# Helix contacts between a minibinder and a GatB/YqeY domain

The surface covered by the binder is one side of a helix, together with the adjoining loop, in a GatB/YqeY domain-containing protein from Anaerolineae. Acidic and small polar side chains line the helix, a tyrosine and a leucine form a hydrophobic patch near its end, and the loop presents a lysine.

Target sequence: MNTQTQEPIRERLKIGLKAAMKARQHEVVSVLRSALSAIDNAEAVPLDASMVAVVGRLNEVARKELSEEQMRAIVQTEVDALKSSIADYQTLGKAEEAEQLQTQWEALNQYLF

Starting minibinder, 78 residues: SIRMIIAYLRGTFRRQGREAAQDAAIGFTRQPRRQLHDEAGGDDSPAAKRRIEAVVRPFVRTVAAAIDEMQREHDRNQ

The predicted pose of the binder on its target:
Amino acid sequence: MNTQTQEPIRERLKIGLKAAMKARQHEVVSVLRSALSAIDNAEAVPLDASMVAVVGRLNEVARKELSEEQMRAIVQTEVDALKSSIADYQTLGKAEEAEQLQTQWEALNQYLF
Amino acid sequence: SIRMIIAYLRGTFRRQGREAAQDAAIGFTRQPRRQLHDEAGGDDSPAAKRRIEAVVRPFVRTVAAAIDEMQREHDRNQ
Repeated sequence: MNTQTQEPIRERLKIGLKAAMKARQHEVVSVLRSALSAIDNAEAVPLDASMVAVVGRLNEVARKELSEEQMRAIVQTEVDALKSSIADYQTLGKAEEAEQLQTQWEALNQYLF
Repeated sequence: SIRMIIAYLRGTFRRQGREAAQDAAIGFTRQPRRQLHDEAGGDDSPAAKRRIEAVVRPFVRTVAAAIDEMQREHDRNQ
């Protein structure tokens, strides 16, 4: 059992996304794509000190490289948001939509173990 | 205020029905969660998240009950 040995969570998500596309699991594809986008967006934010790094070089961009712990925190935030949405949809009587979100929660949450 | 949100939802209910009002109600939960998170300094601990939900869940229950009453009123007037 491969339990956090050497694959970064980003790579595990990409592998899972490909598998979900092959299986035509549309809800799973959507949530995995959203999680990967959240990681990519966090990496696109310039470092506060990046202006110092670009002195004299207008075409150089310093980018923040996320640690595994930081990527896991981003995924955890997505998982928590799904849990909150499930509760809201259930309370408002939208059980079918809540069940679709439950599928997404289960699919994404597994990557945190 | 919750009175203004319920008034908005009543208009949505009249124009587009129960499901549209429910969808609009879901939308009203996002900004308060974001604001409460910001007011907590971006604290992502389980305790901080529970405190946010303790504020939001009564609001959602109140709105859900209001939409149910809108449906009962509609049924009585038909």

The binder meets this surface with helices 2 and 3. Its nonpolar side chains gather around target Leu92, while polar ones reach target Asp80, Ser84, Asp88 and Lys94. Each variant is made from the current lead, the best design so far, and compared with it. All structures and effects on binding are computed estimates, and none has been tested by experiment.

## Helix 2 at the target's helix end and loop

The first variant carries Q22A. Binder Gln22, in helix 2, hydrogen-bonds to the backbone of target Leu92 and rests against target Lys94. Incorporating Q22A is predicted to reduce affinity sharply. The model finds no reliable placement for this binder. Alanine has neither the reach nor the amide of glutamine, so the likely cause is the loss of an anchor to the target's main chain.

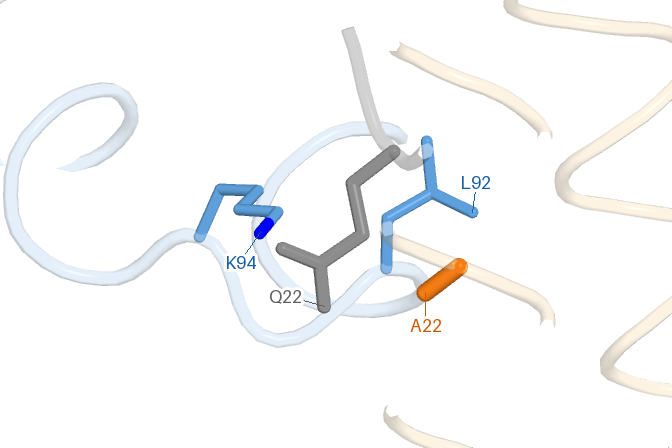
Q22A beside target Leu92 and Lys94, with the old side chain in gray, the new one in orange and target residues in blue. Each close-up shows one of several predicted models, with close polar atoms joined by dashes; the discussion ignores those that don't recur across predictions.

The next variant combines Q22E with D23R, changing both that glutamine and binder Asp23, which forms a salt bridge with target Lys94. Given these substitutions, the variant is expected to fall far short of the current lead in binding the target. No dependable complex emerges. Glutamate cannot donate a hydrogen bond to a backbone carbonyl, and arginine brings a positive charge toward the lysine. Either change could be responsible.

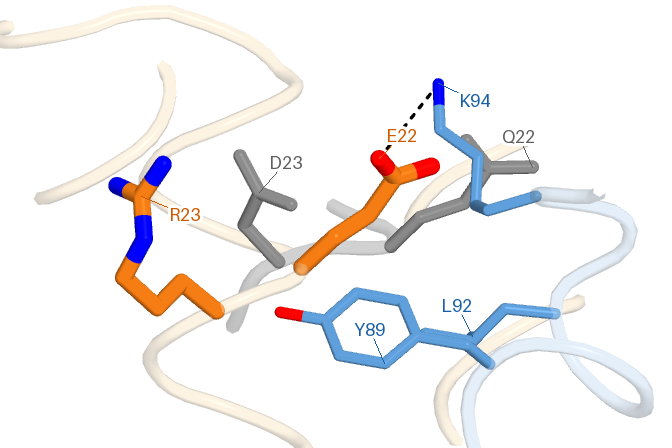
Q22E and D23R with target Tyr89, Leu92 and Lys94.

I26W and R61L alter both contacting helices. Binder Ile26 lies against target Asp88, Tyr89 and Leu92, whereas binder Arg61, in helix 3, only grazes target Thr91. The pair is a large predicted loss for binding, and the new contacts cannot be assigned. A bulky indole may crowd the space that isoleucine fills, although its effect cannot be separated from that of R61L.

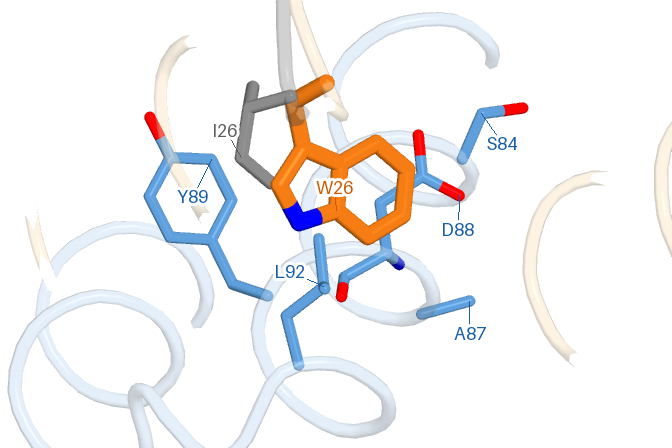
I26W superimposed on the earlier design's pose, near target Asp88, Tyr89 and Leu92.

## Helix 3 along the target helix

G27A and K49H come together. Binder Gly27, in helix 2, has no persistent contact with the target, while binder Lys49, in helix 3, leans on target Asp80 and forms a salt bridge with it. Assuming the binder acquires both substitutions, the complex is predicted to be more stable, and this variant becomes the current lead.

His49 gives up the salt bridge but stays against Asp80 and adds a hydrogen bond to target Ser84. Binder Asp44, in a loop, also settles against target Thr77. Ala27 still makes no lasting contact, but alanine generally favors a helix more than glycine does. The gain may therefore reflect a better polar fit, a steadier helix 2, or both.

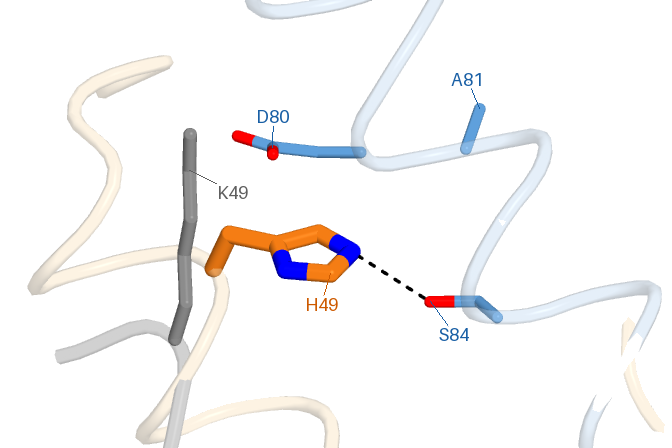
K49H with target Asp80, Ala81 and Ser84.

One turn along helix 3, E53T replaces a glutamate that hydrogen-bonds to target Ser84 but sits close to the like charge of target Asp88. Incorporating E53T is expected to reduce affinity greatly. The binder's position on the target becomes uncertain. Threonine is probably too short to keep the hydrogen bond, and its β-branched side chain is less suited to a helix. Removing an apparent repulsion can cost more than it saves.

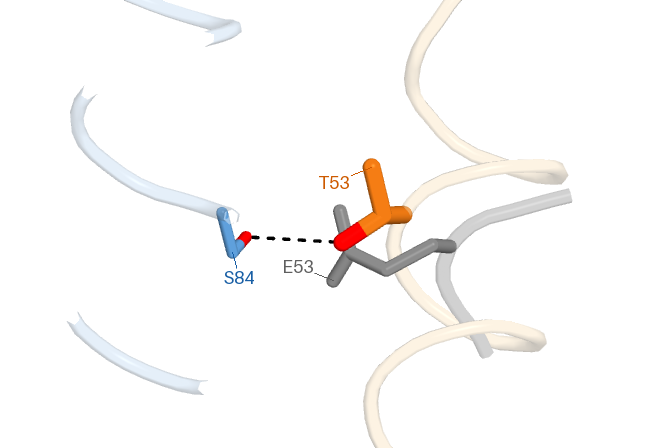
E53T beside target Ser84.

V60P changes a helix 3 valine that nestles among target Asp88, Thr91 and Leu92. Given V60P, the variant is expected to bind far less well than the current lead. Modeling yields no trustworthy arrangement of the two proteins. Proline lacks the backbone NH needed within a helix, so it plausibly distorts helix 3 as well as removing the valine's close fit.

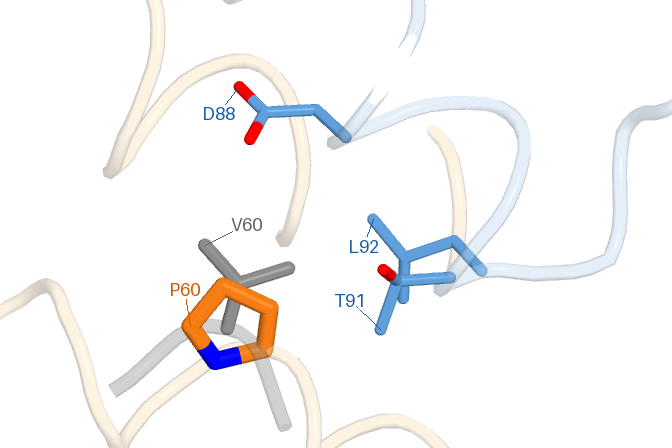
V60P overlaid on the earlier design's pose, with target Asp88, Thr91 and Leu92.

## Around target Leu92 and Asp88

A25N places an amide where binder Ala25, in helix 2, presses its methyl group against target Leu92. In the prediction, A25N is a severe loss for binding. No bound geometry is well supported. Asparagine is larger and more polar than alanine, and a snug site against leucine probably offers it neither room nor a hydrogen-bonding partner.

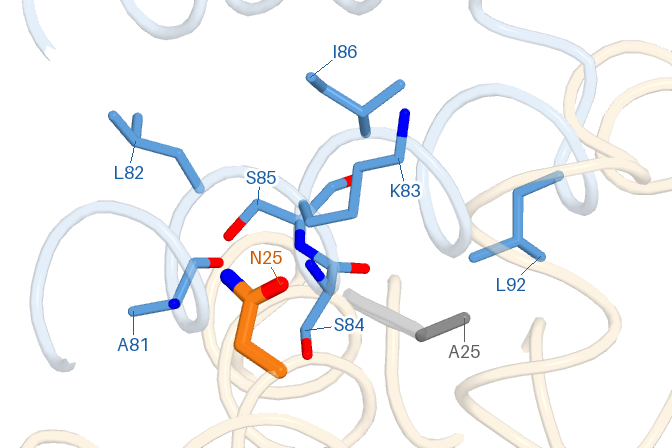
A25N placed in the earlier design's pose, with target Ala81 through Ile86 and Leu92.

R33N and D44S remove charges from separate parts of the binder. Arg33, in helix 2, forms a salt bridge with target Asp88, and the loop residue Asp44 touches target Thr77. Assuming the binder acquires both, the modeled complex will be much less stable. Its contacts are unresolved. Asparagine lacks the length and charge to replace the salt bridge, which is a reasonable explanation, but the loop substitution may contribute too.

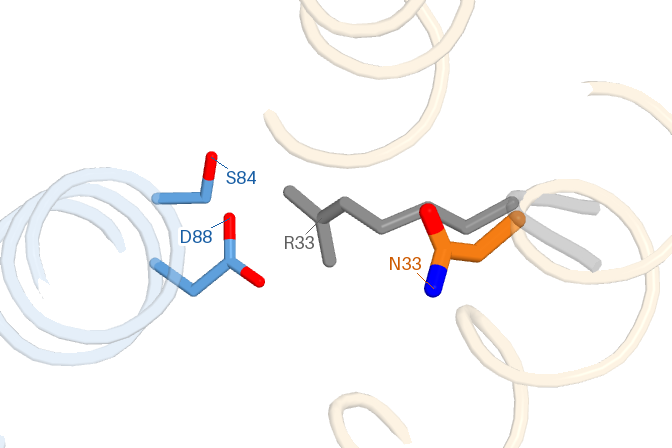
R33N superimposed on the earlier design's pose, with target Ser84 and Asp88.

R57S shortens a helix 3 arginine that, in the current lead, lies across target Ala87 and also pairs with target Asp88. Incorporating R57S is predicted to reduce affinity. Ser57 makes no sustained contact with the target, and binder Asp44 loses its contact with target Thr77. The arginine appears useful both for its long aliphatic stem and for the positive charge it delivers to an acidic surface.

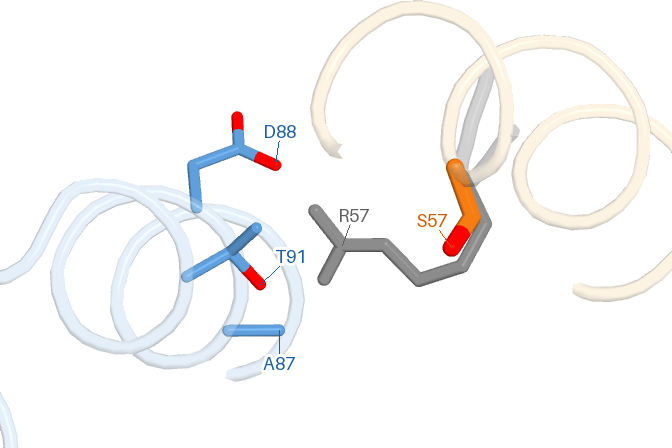
R57S with target Ala87, Asp88 and Thr91.

## The two ends of the helix 3 contact

H49R puts a positive side chain where binder His49 touches target Asp80 and hydrogen-bonds to target Ser84. Given H49R, the variant is expected to fall well short of the current lead, by a wide margin. Arg49 still rests on Asp80 but forms no salt bridge, and the bond to Ser84 disappears. Binder Asp44 also leaves target Thr77, and binder Arg57 leaves target Ala87 and Asp88. These wider losses suggest that a poor fit at position 49 shifts the seating of helix 3.

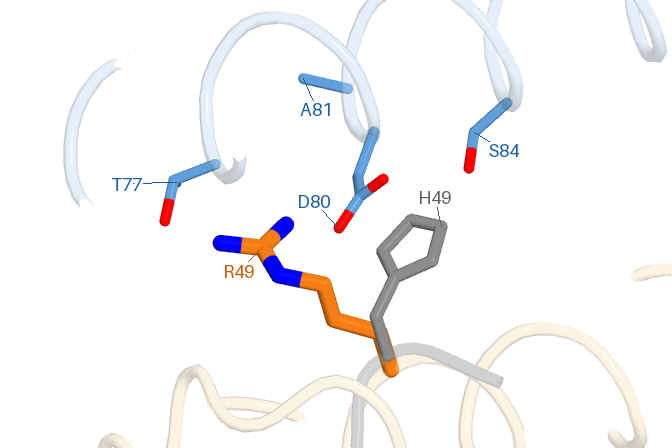
H49R with target Thr77, Asp80, Ala81 and Ser84.

Farther along helix 3, V63L enlarges a valine that only brushes target Leu92. V63L is a predicted gain for binding, and it joins G27A and K49H in the current lead. Leu63 remains just as marginal to Leu92, so the contacts do not explain the result. Leucine's greater preference for helices, or better packing within the binder, may play a part.

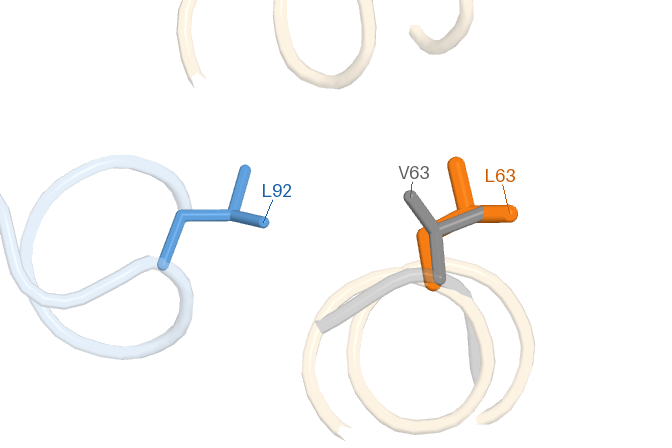
V63L beside target Leu92.

H49V removes the histidine, which in this lead lies against target Asp80 and hydrogen-bonds both to its backbone and to target Ser84. Assuming the binder acquires H49V, the complex is expected to be far less stable. Val49 scarcely reaches Asp80, and binder Arg57 again parts from target Ala87 and Asp88. Valine is short and its side chain cannot form hydrogen bonds. Together with H49R, this suggests that the position needs polar groups at a particular distance from the helix.

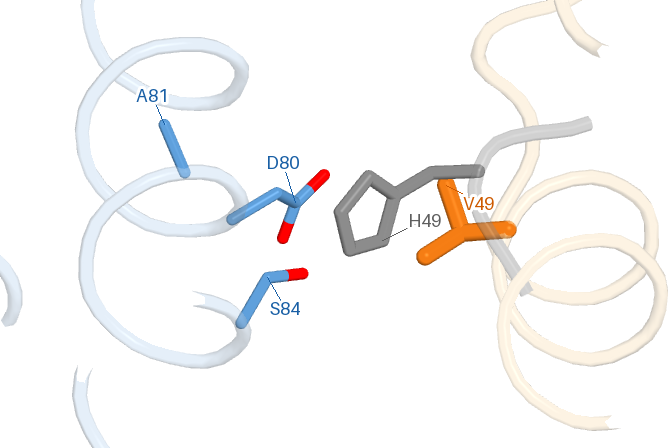
H49V with target Asp80, Ala81 and Ser84.

P46I and L63A alter opposite ends of the contact. Binder Pro46, at the start of helix 3, skims target Gln76 and Asp80, and binder Leu63 lightly touches target Leu92. Incorporating both is predicted to reduce affinity steeply. The model settles on no convincing complex. Such faint contacts hardly account for the loss, so changes in the binder's own structure, from either substitution, are a possible cause.

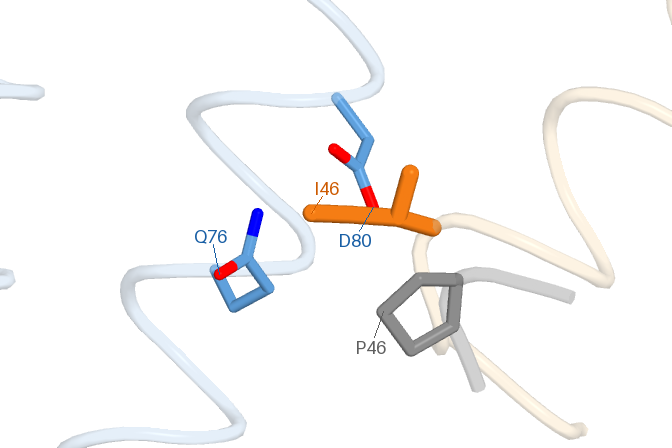
P46I overlaid on the earlier design's pose, near target Gln76 and Asp80.

## The hydrophobic patch

V60L keeps a nonpolar side chain where binder Val60 meets target Asp88, Thr91 and Leu92. Given V60L, the variant is expected to trail far behind the current lead in binding the target. Its placement is too uncertain to show new contacts. Leucine suits a helix, so its extra length is the likelier problem. With proline also disfavored, the site seems to select for valine's particular shape.

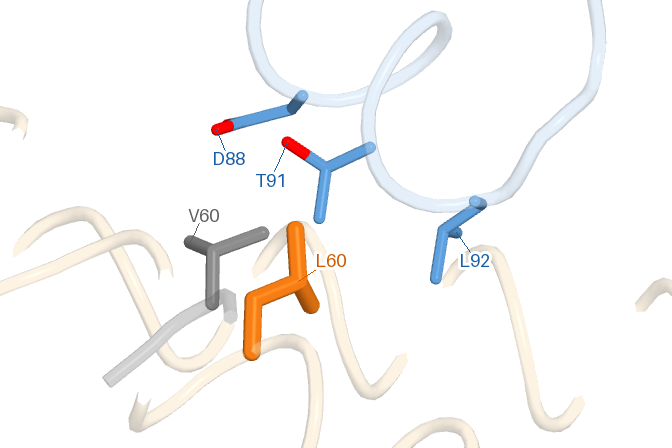
V60L with target Asp88, Thr91 and Leu92.

A25L adds hydrophobic bulk where binder Ala25 touches target Leu92. By computation, A25L is a major loss for binding, and no credible bound structure results. Polar asparagine and nonpolar leucine fare alike here, which points to size as the shared difficulty. Helix 2 probably approaches the target too closely to admit either.

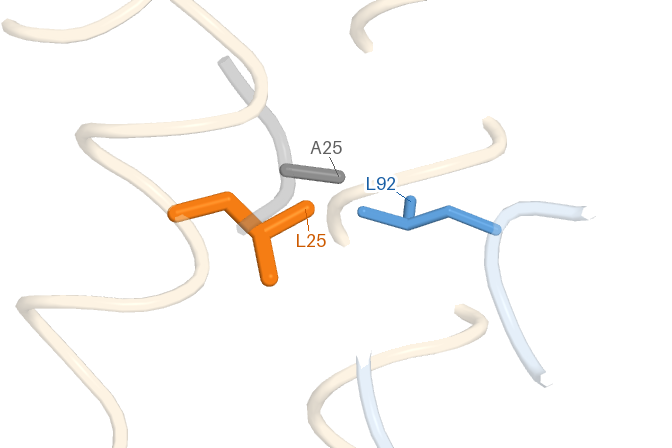
A25L beside target Leu92.

## The polar and charged contacts

G11E accompanies H49K, which restores the starting lysine. Binder Gly11, in helix 1, has no regular contact with the target, and His49 hydrogen-bonds to target Ser84 and the backbone of target Asp80. With both substitutions, the complex is predicted to be less stable.

Lys49 recovers its salt bridge with Asp80 but lacks the histidine's hydrogen bonds. Binder Thr29 gains packing against target Asp88, while Glu11 remains unengaged. The result is consistent with a preference for histidine at position 49, although G11E could also act through the binder's fold.

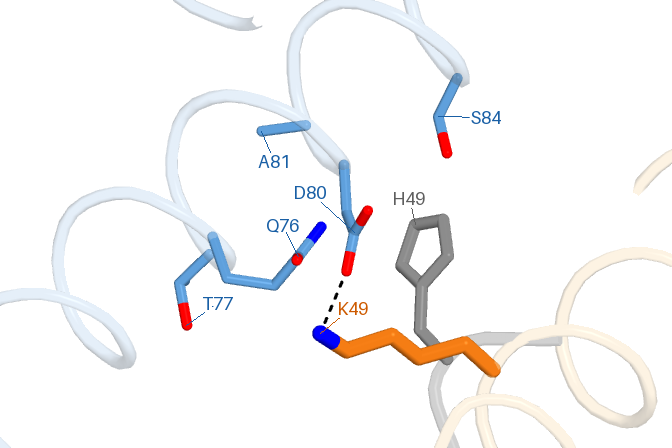
H49K with target Gln76, Thr77, Asp80, Ala81 and Ser84.

R57V substitutes a small hydrophobic residue for the arginine that covers target Ala87 and forms a salt bridge with target Asp88. Incorporating R57V is expected to lower affinity. Val57 has no consistent contact with the target, and binder Ala64 no longer rests against target Leu92. Serine and valine differ in polarity, but both lack arginine's reach and charge, which probably explains their similar outcomes.

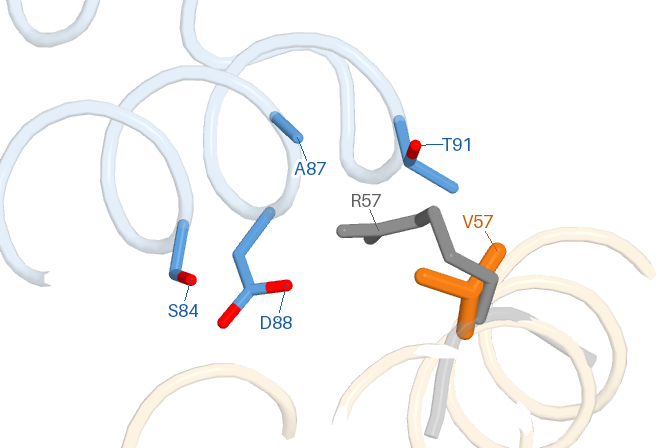
R57V with target Ser84, Ala87, Asp88 and Thr91.

P46A changes only the proline that makes glancing contact with target Gln76 and Asp80. Given P46A, the variant is expected to fall short of the current lead in binding the target. Ala46 keeps no stable contact, and binder Arg57 loses its hold on target Ala87 and Asp88. Proline is well suited to the first turn of a helix, and its rigidity may help orient residues farther along helix 3.

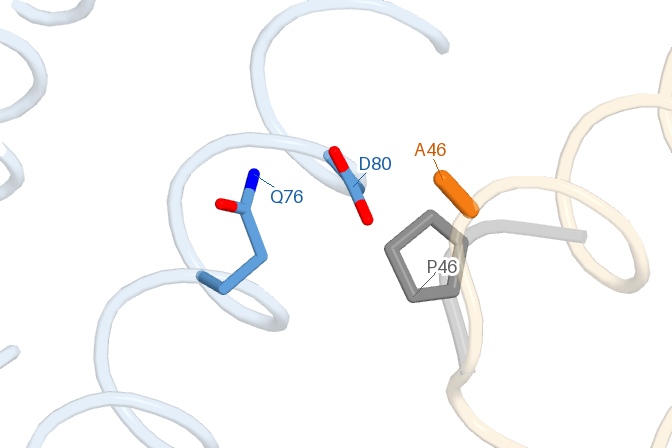
P46A near target Gln76 and Asp80.

E19Y and E53I replace two binder glutamates. In the current lead, Glu19 of helix 2 is only loosely in touch with target Lys94, while Glu53 hydrogen-bonds to target Ser84 near the negative charge of target Asp88. The combination is a large predicted loss for binding, with no well-defined complex. Isoleucine cannot supply the hydrogen bond and, like threonine, is β-branched. The earlier E53T result makes position 53 a plausible cause, but an effect of Tyr19 cannot be excluded.

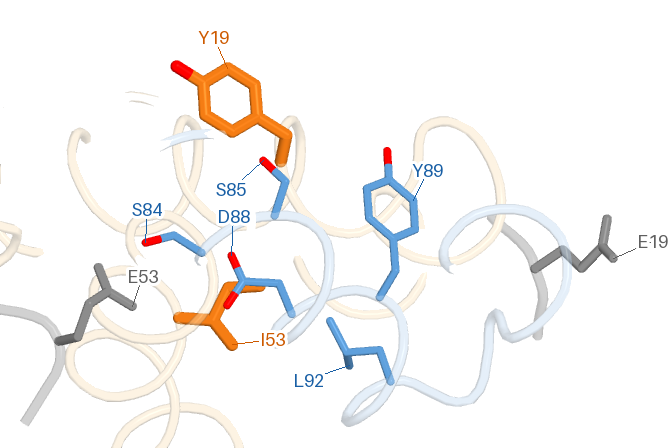
E19Y and E53I placed in the earlier design's pose, with target Ser84, Asp88, Tyr89 and Leu92.

## The interface as a whole

The best design overall carries G27A, K49H and V63L. It is predicted to bind far better than the starting design, and its interface is modeled with confidence.

Final sequence: SIRMIIAYLRGTFRRQGREAAQDAAIAFTRQPRRQLHDEAGGDDSPAAHRRIEAVVRPFVRTLAAAIDEMQREHDRNQ

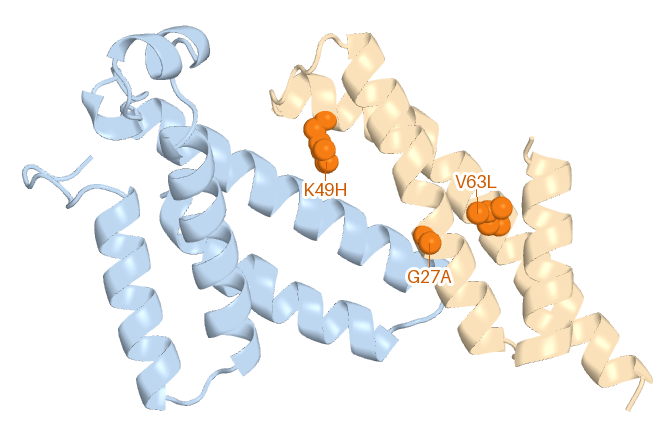
The whole final complex, with the target in pale blue, the binder in pale orange and the side chains that differ from the start as orange spheres.

The predictions favor a closely fitted nonpolar cluster around target Leu92, made from binder Ala25, Ile26, Val60 and Ala64. Position 25 is best kept small, and position 60 prefers valine to leucine or proline. Beside the cluster, the favored design uses binder Gln22 to hydrogen-bond to the target backbone and binder Asp23 to pair with target Lys94.

Along the target helix, the models favor polar side chains of suitable reach. Binder Arg33 and Arg57 form salt bridges with target Asp88, and binder Thr29 hydrogen-bonds to it. Binder His49 spans target Asp80 and Ser84, and binder Glu53 bonds to that serine despite the nearby like charge. At the margins, the predictions prefer proline at binder position 46 and leucine at 63, while the separate value of Ala27 is unknown.

The substitutions to avoid, on these predictions, are those that add bulk to the close contacts around target Leu92, put proline in the middle of helix 3, shorten the polar side chains at binder positions 22, 53 and 57, or trade the hydrogen bonds of His49 for charge or hydrophobicity alone.